# An antibody Fv against a putative BlaI family regulator

The target is a putative BlaI family transcriptional regulator from Actinomycetes.

Target sequence: MASGGFGELESVVMDTVWSAAEPVSVRQVREVIAAERQIAYTTVMTTMDNLHRKGWLDRERQGKAYLYWPTLTREQYSAGQMRAALDAGGRAEDVLARFIETMTPAQSQRLREALRQRPRGIDHPDPHS

Starting antibody, numbered sequentially along each chain: VH: QVQLQESGPGLVKPSETLSLTCTVSGFSSKYLKIHWVRQAPGKGLEWLGVINSNGDTTYNTPFTSRLTISVDTSKNQFSLKLSSVTAADTAVYYCARFLDEDGGHWGQGTLVTVSS VL: EIVLTQSPDFQSVTPKEKVTITCRASQSVLDFLHWYQQKPDQSPKLLIKHASESLSGIPSRFSGSGSGTDFTLTINSLEAEDAATYYCQQSLGKPVTFGQGTKLEIK

Structure prediction before any mutation:
Amino acid sequence: MASGGFGELESVVMDTVWSAAEPVSVRQVREVIAAERQIAYTTVMTTMDNLHRKGWLDRERQGKAYLYWPTLTREQYSAGQMRAALDAGGRAEDVLARFIETMTPAQSQRLREALRQRPRGIDHPDPHS
Amino acid sequence: QVQLQESGPGLVKPSETLSLTCTVSGFSSKYLKIHWVRQAPGKGLEWLGVINSNGDTTYNTPFTSRLTISVDTSKNQFSLKLSSVTAADTAVYYCARFLDEDGGHWGQGTLVTVSS
Amino acid sequence: EIVLTQSPDFQSVTPKEKVTITCRASQSVLDFLHWYQQKPDQSPKLLIKHASESLSGIPSRFSGSGSGTDFTLTINSLEAEDAATYYCQQSLGKPVTFGQGTKLEIK
Repeated sequence: MASGGFGELESVVMDTVWSAAEPVSVRQVREVIAAERQIAYTTVMTTMDNLHRKGWLDRERQGKAYLYWPTLTREQYSAGQMRAALDAGGRAEDVLARFIETMTPAQSQRLREALRQRPRGIDHPDPHS
Repeated sequence: QVQLQESGPGLVKPSETLSLTCTVSGFSSKYLKIHWVRQAPGKGLEWLGVINSNGDTTYNTPFTSRLTISVDTSKNQFSLKLSSVTAADTAVYYCARFLDEDGGHWGQGTLVTVSS
Repeated sequence: EIVLTQSPDFQSVTPKEKVTITCRASQSVLDFLHWYQQKPDQSPKLLIKHASESLSGIPSRFSGSGSGTDFTLTINSLEAEDAATYYCQQSLGKPVTFGQGTKLEIK
């Protein structure tokens, strides 16, 4: 998570926002982080403002404060990171082969099931389907 | 003003699928997260799961194999399907939006009885 | 899963008395703890959010306090219309969980 394009504090903020059952304010995120470390309100506010400007959080004013929520799920973000790594590597087939070698038998079975359910020939999903 | 309303059959036979719809109206926020909660007669509140308007779901662990929550954004409708029901699934089912500046918004609830 | 335990389960109360209901979480929920009132045959109604934040349209006799694992809902001068079942709810994480409920009846 931290190495996937987020700085250390950004990763902690995103983890907090993804874990919450409801949209959260800067104060609420700071309170979660402050249970484990010292952190200033303004540092959390700046981090969340930057994540919003980068498009990782959306927000809406509700009363006196902004409430924030993630624009992608944790899984959508992680899949995007996997896609970026695949695109940046050498031959995609060789990269995938190496990735598959890291899987447990249970993971391999789940992947095989997921692929079986995918329509044949859909290497780049048709945006019109 | 935000309004939520549950609808669906009040009686479902054992082993069949319970299917409910929640219609949301009066909503002005760009963020919408709808929770499903049920309450067996005389019992407490039990959280079933949540969906946001882009279709992302989280289910309570006991229900992961039987529960499907979905959304049709063209109709502002959220659906719940619970398969393989038994008498233990008899309850009032609520859809709800928790925690906004006007407070939480809950539908009126709809009683579903599982009986042959 | 975060378990919320309310106390008491039931209380018979006299109008004008001060009533307290407690909610204890099995692990810290910080201030992500909310209180609901449910009257017979009605949907739950949010009374207090984030442990102590008041809401428009809720009588001022209702107040909440606490943080971490121990929370209290207080009704400072009970009215007859306050006869209901009260639930605490945590939203720090998923699954969302509720306390088992506290039923208040009027003597």

Every structure and every effect on binding described here is a computed prediction, not a measurement.

## The CDR1 loops

Heavy Y31 rests against target P23 and W69. How does Y to V at position 31 alter the interaction?

The predicted interaction is diminished, so the starting design remains the running best. Valine cannot be placed reliably, which leaves its contacts unknown, but it may be too small to replace the ring.

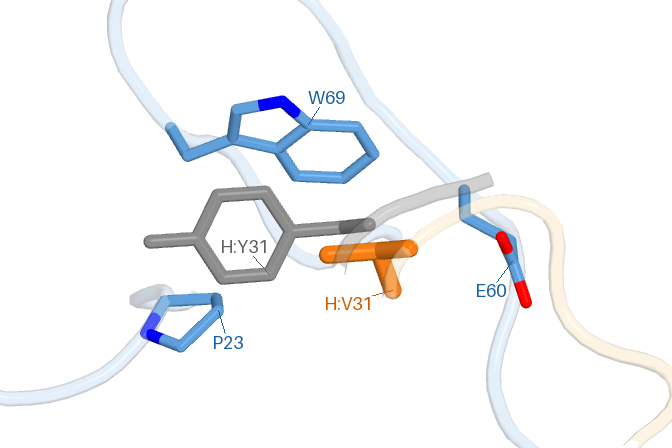
Y to V at heavy position 31, with the old side chain gray, the new one orange, and target P23, E60 and W69 blue. The close-ups each come from a single predicted structure, whose polar contacts are dashed; the text goes by what most predictions agree on, which may be fewer bonds.

Light L30 lies against target E31 and V32. Would L to V at position 30 count as an affinity-maturing change?

Yes, it matures predicted affinity, and this variant becomes the running best. Valine keeps both contacts, while heavy D56 gains a hydrogen bond to target Q76 and light K94 bonds to the backbone of target W18 and S19. The shorter side chain may let the antibody settle closer.

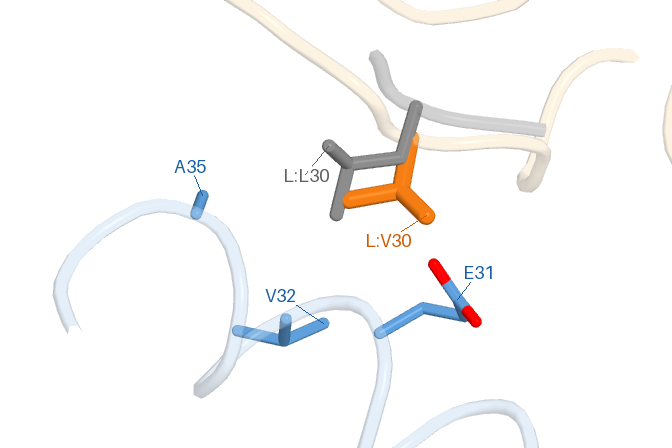
L to V at light position 30, beside target E31, V32 and A35.

Light V30 now touches target E31 and V32. Is the variant with V to I at position 30 a stronger binder?

No, it is predicted to be weaker, so valine stays. Isoleucine touches the same pair, but light F32 leaves target V24 and light K94 loses a hydrogen bond to the backbone of target A20. Since leucine also trails valine, space here seems limited.

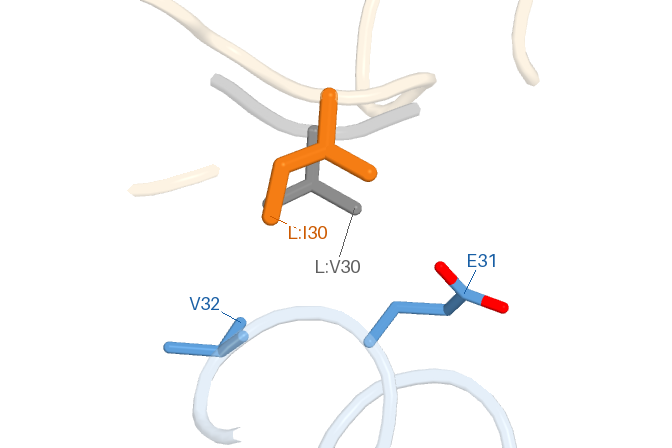
V to I at light position 30, beside target E31 and V32.

Heavy Y31 still meets target P23 and W69. Does Y to R at position 31 reduce affinity?

Yes, it reduces modelled affinity, and tyrosine is kept. Arginine touches target E60 and W69 but not P23, while heavy K30 stops packing against target E60 and light F32 against target V24. With both valine and arginine faring worse, a flat ring probably fits the proline and tryptophan better.

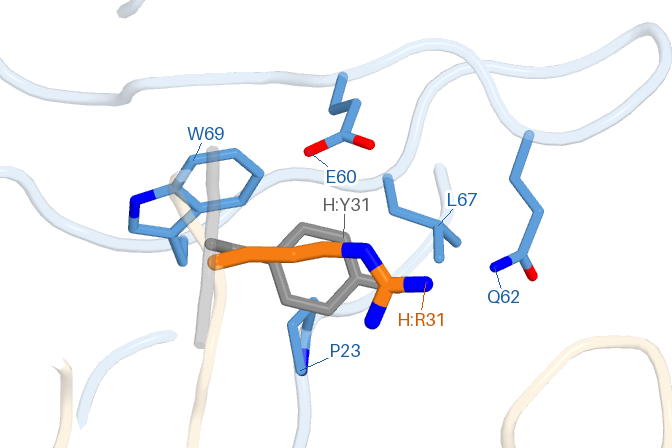
Y to R at heavy position 31, near target P23, E60 and W69.

## The CDR3 and CDR2 loops

Heavy E101, in CDR-H3, touches target Q62 and hydrogen-bonds to the backbone of target G63. How does E to H at position 101 change affinity?

It probably leaves predicted affinity unchanged, and glutamate stays. Histidine touches and hydrogen-bonds to target Q62, perhaps making up for the lost backbone bond. Heavy F98 also loses contact with target E22.

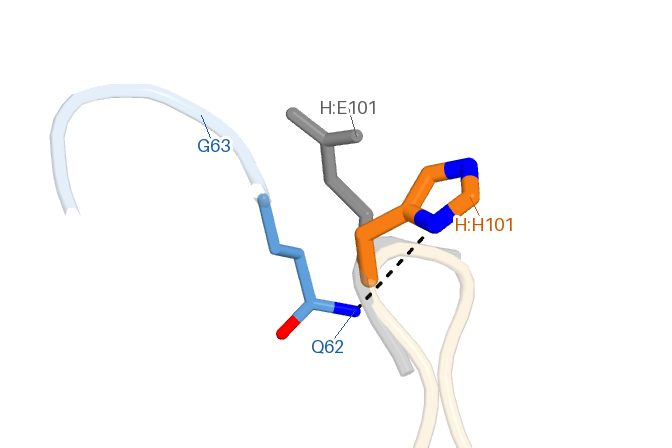
E to H at heavy position 101, beside target Q62 and G63.

Light G93, in CDR-L3, only grazes target S19 and A21. Does G to Q at position 93 weaken or strengthen the antibody's grip?

It strengthens the predicted grip and is carried forward. Glutamine merely brushes target S19, and light K94 loses its bond to the backbone of target A20, so the contacts do not explain the gain.

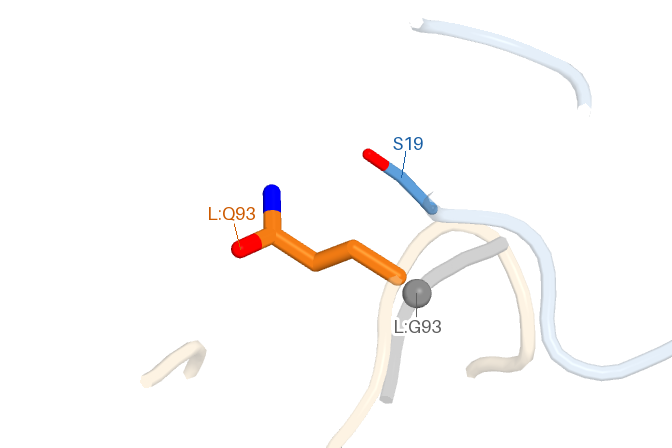
G to Q at light position 93, beside target S19.

Light H50, in CDR-L2, hydrogen-bonds to target Q28. How does H to Q at position 50 alter the interaction?

The computed interaction is essentially unaltered, and histidine remains. Glutamine only skims target R27 and Q28, but light D31 no longer sits close to the like charge of target E31. Reduced repulsion may offset the missing bond.

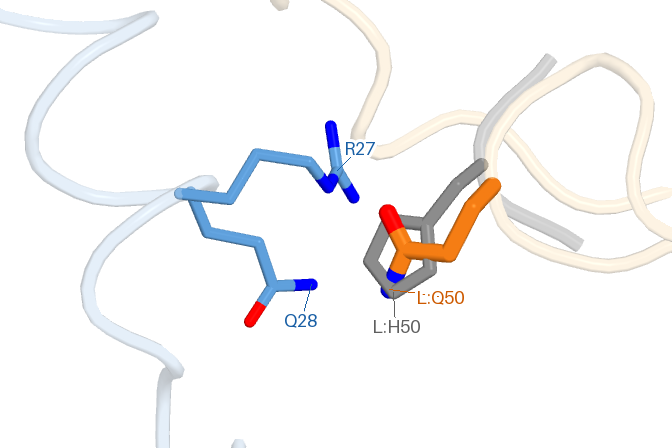
H to Q at light position 50, near target R27 and Q28.

Heavy D56, in CDR-H2, touches target T73 and hydrogen-bonds to target Q76. Would D to M at position 56 mature affinity?

No, predicted affinity stays flat, and the change is dropped. Methionine keeps the contact with target T73 without the hydrogen bond, suggesting that the bond adds little.

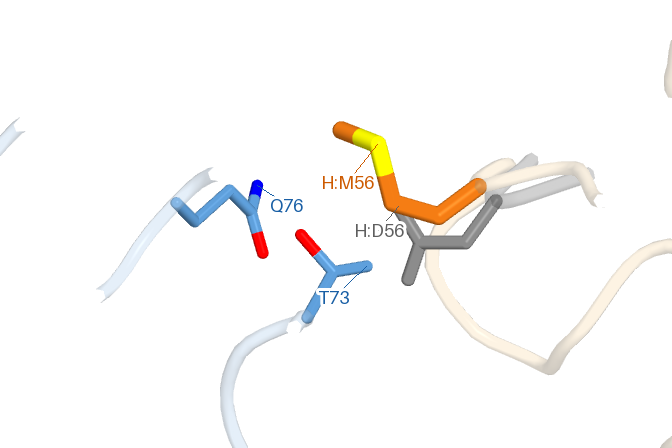
D to M at heavy position 56, beside target T73 and Q76.

## Light CDR1 and heavy CDR3

Light F32 leans on target Q28 and V32, both in a helix. Does F to Q at position 32 make a stronger binder?

No, it is expected to bind about as well, so phenylalanine stays. Glutamine retains only target Q28, and heavy F98 parts from target E22. The ring appears dispensable here.

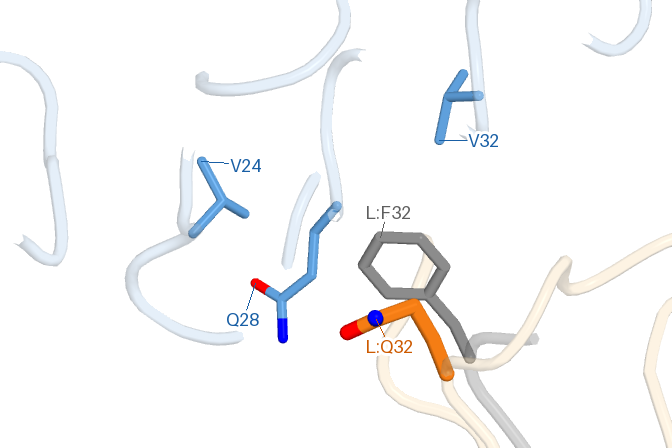
F to Q at light position 32, near target V24, Q28 and V32.

Heavy E101 still contacts target Q62 and bonds to the backbone of target G63. Does E to D at position 101 reduce affinity?

No, modelled affinity stays about as it is, and the running best stands. The shorter aspartate touches target Q62 but misses the backbone bond. As with histidine, that bond seems unnecessary.

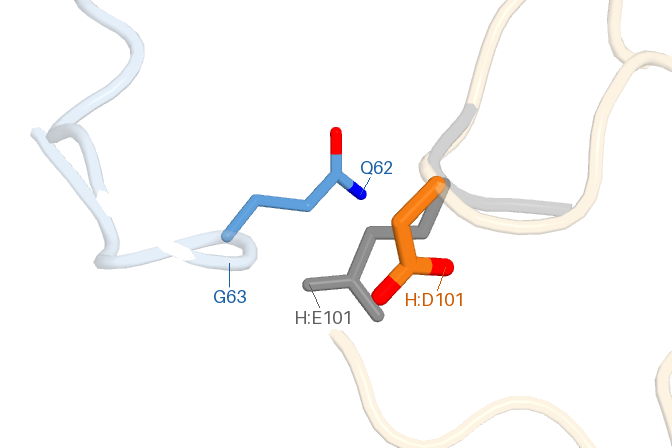
E to D at heavy position 101, beside target Q62 and G63.

## Around target W18 to P23

Heavy H35, in CDR-H1, touches target A21 and hydrogen-bonds to target E22. How does H to N at position 35 change affinity?

It probably lowers predicted affinity, so histidine is retained. Asparagine makes no lasting target contact. Heavy K33 loses its bond to target A21, heavy F98 leaves target E22, and light F32 leaves target V32. Target E22 instead meets light F32, H34 and H50. Asparagine may be too short to hold this target loop in place.

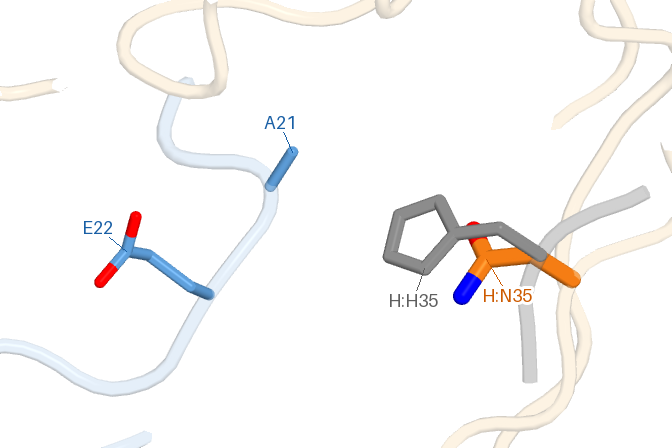
H to N at heavy position 35, near target A21 and E22.

Light Q93 has only a glancing contact with target S19. Does Q to K at position 93 weaken or strengthen the grip?

Neither: the predicted grip is essentially unchanged, and glutamine stays. Lysine's contact is just as faint. Both may simply make the loop less flexible than glycine does.

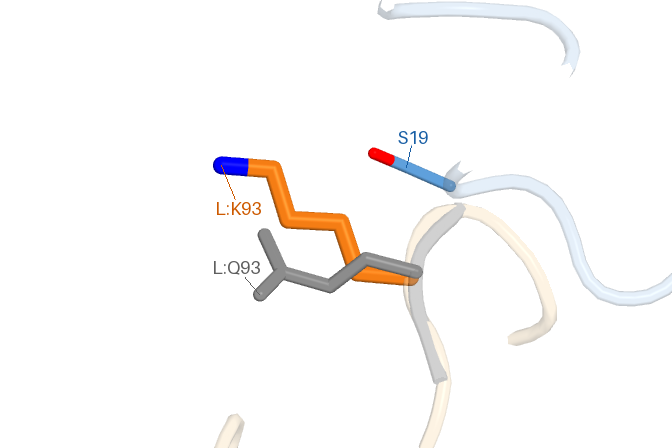
Q to K at light position 93, beside target S19.

Light K94 hydrogen-bonds to the backbone of target W18 and S19 and touches target A20 and A21. How does K to H at position 94 alter the interaction?

The modelled interaction is diminished, so lysine remains. Histidine keeps the backbone-to-backbone bond with target S19 and the contact with A21, but loses W18 and A20. Lysine's long, flexible side chain probably reaches a backbone carbonyl that histidine cannot.

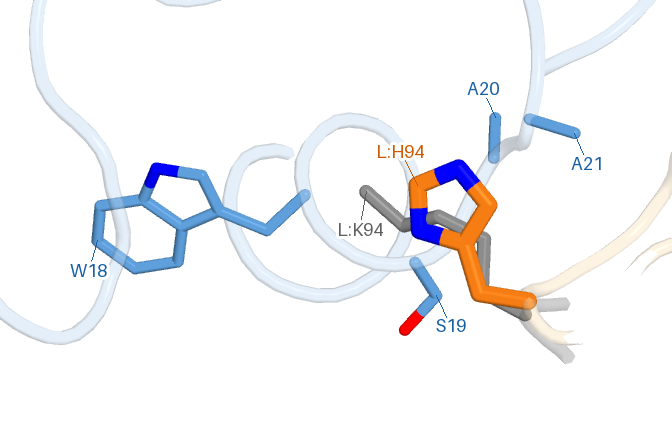
K to H at light position 94, along target W18, S19, A20 and A21.

Heavy K33, in CDR-H1, touches target A21 and hydrogen-bonds to its backbone. Would K to L at position 33 be an affinity-maturing change?

Yes, it matures computed affinity and joins the running best. Leucine only brushes target A21, E22 and P23, and target E22 trades heavy H35 and F98 for light F32 and H50. The contacts offer no clear explanation, though leucine may be cheaper to shield from water than charged lysine.

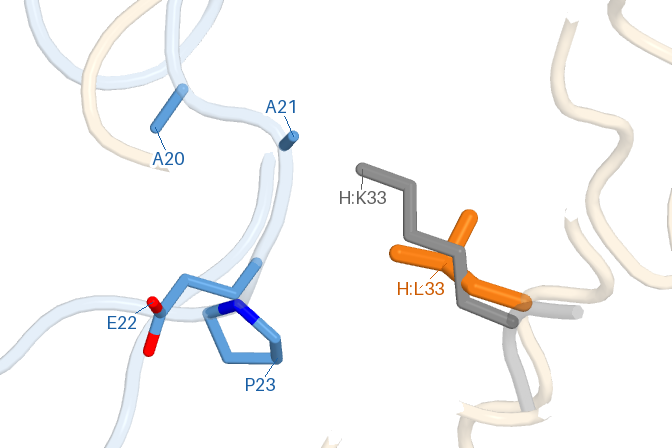
K to L at heavy position 33, near target A20, A21, E22 and P23.

## The light chain and the target helices

Light D31, in CDR-L1, forms a salt bridge with target R27. Is the variant with D to S at position 31 a stronger binder?

Yes, it is predicted to be stronger and becomes the running best. Serine gives up the salt bridge and hydrogen-bonds to target E31. Target E22 shifts from light F32 and H50 to heavy L33 and H35, while light H50 packs against target Q28. A small neutral side chain may suit this patch of mixed charges better than an acid.

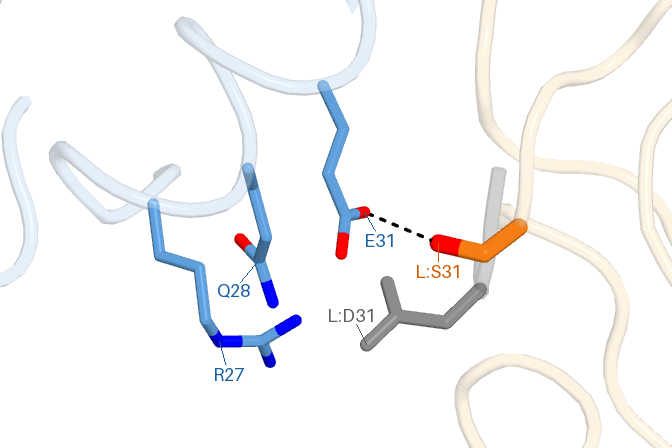
D to S at light position 31, near target R27, Q28 and E31.

Light L92, in CDR-L3, scarcely reaches target S19, A20 and V32. Does L to W at position 92 reduce affinity?

Yes, it reduces predicted affinity, and leucine is kept. Tryptophan presses against target T16 and V32, but heavy H35 stops packing against target A21 and light Q93 against target S19. The bulky ring may displace the neighbouring target loop.

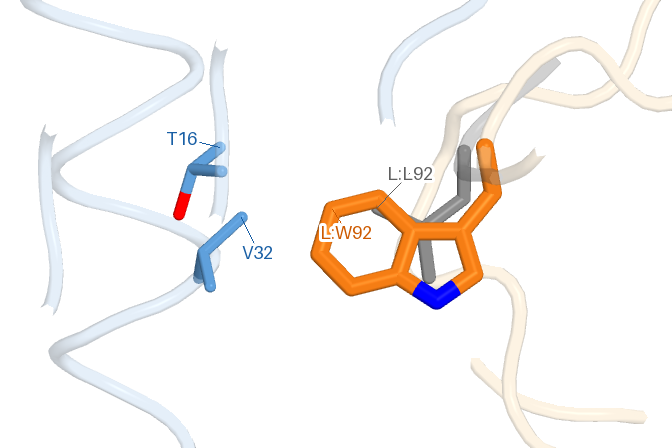
L to W at light position 92, beside target T16 and V32.

## The whole interface

The best design overall carries K to L at heavy position 33 and three light changes: L to V at position 30, D to S at position 31 and G to Q at position 93. It is predicted to bind far better than the start, with a confidently modelled interface.

Final sequence: VH: QVQLQESGPGLVKPSETLSLTCTVSGFSSKYLLIHWVRQAPGKGLEWLGVINSNGDTTYNTPFTSRLTISVDTSKNQFSLKLSSVTAADTAVYYCARFLDEDGGHWGQGTLVTVSS VL: EIVLTQSPDFQSVTPKEKVTITCRASQSVVSFLHWYQQKPDQSPKLLIKHASESLSGIPSRFSGSGSGTDFTLTINSLEAEDAATYYCQQSLQKPVTFGQGTKLEIK

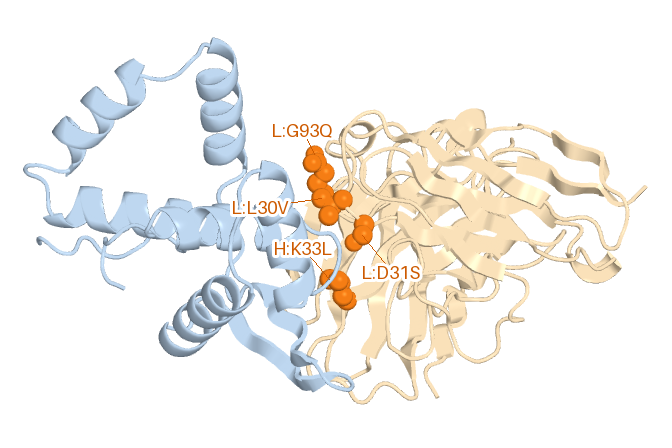
The final complex, with the target pale blue, the antibody pale orange and side chains that differ from the start as orange spheres.

The predictions favor holding target W18 to E22 from both chains, with histidine at heavy 35, leucine over lysine at heavy 33, a long lysine at light 94 and a backbone bond from light S91. They also favor tyrosine at heavy 31 against target P23 and W69. Nearby, heavy S29 and K30 bond to target D58 to E60, although no variant tests them.

Along the helix bearing target E31, the predictions favor small side chains: valine at light 30 and neutral serine at light 31. Light 93 does better with glutamine than glycine, and lysine serves about equally. Heavy 56 and 101 and light 32 and 50 tolerate the changes tried. The predictions disfavor valine or arginine at heavy 31, asparagine at heavy 35, histidine at light 94, and extra bulk at light 30 or 92.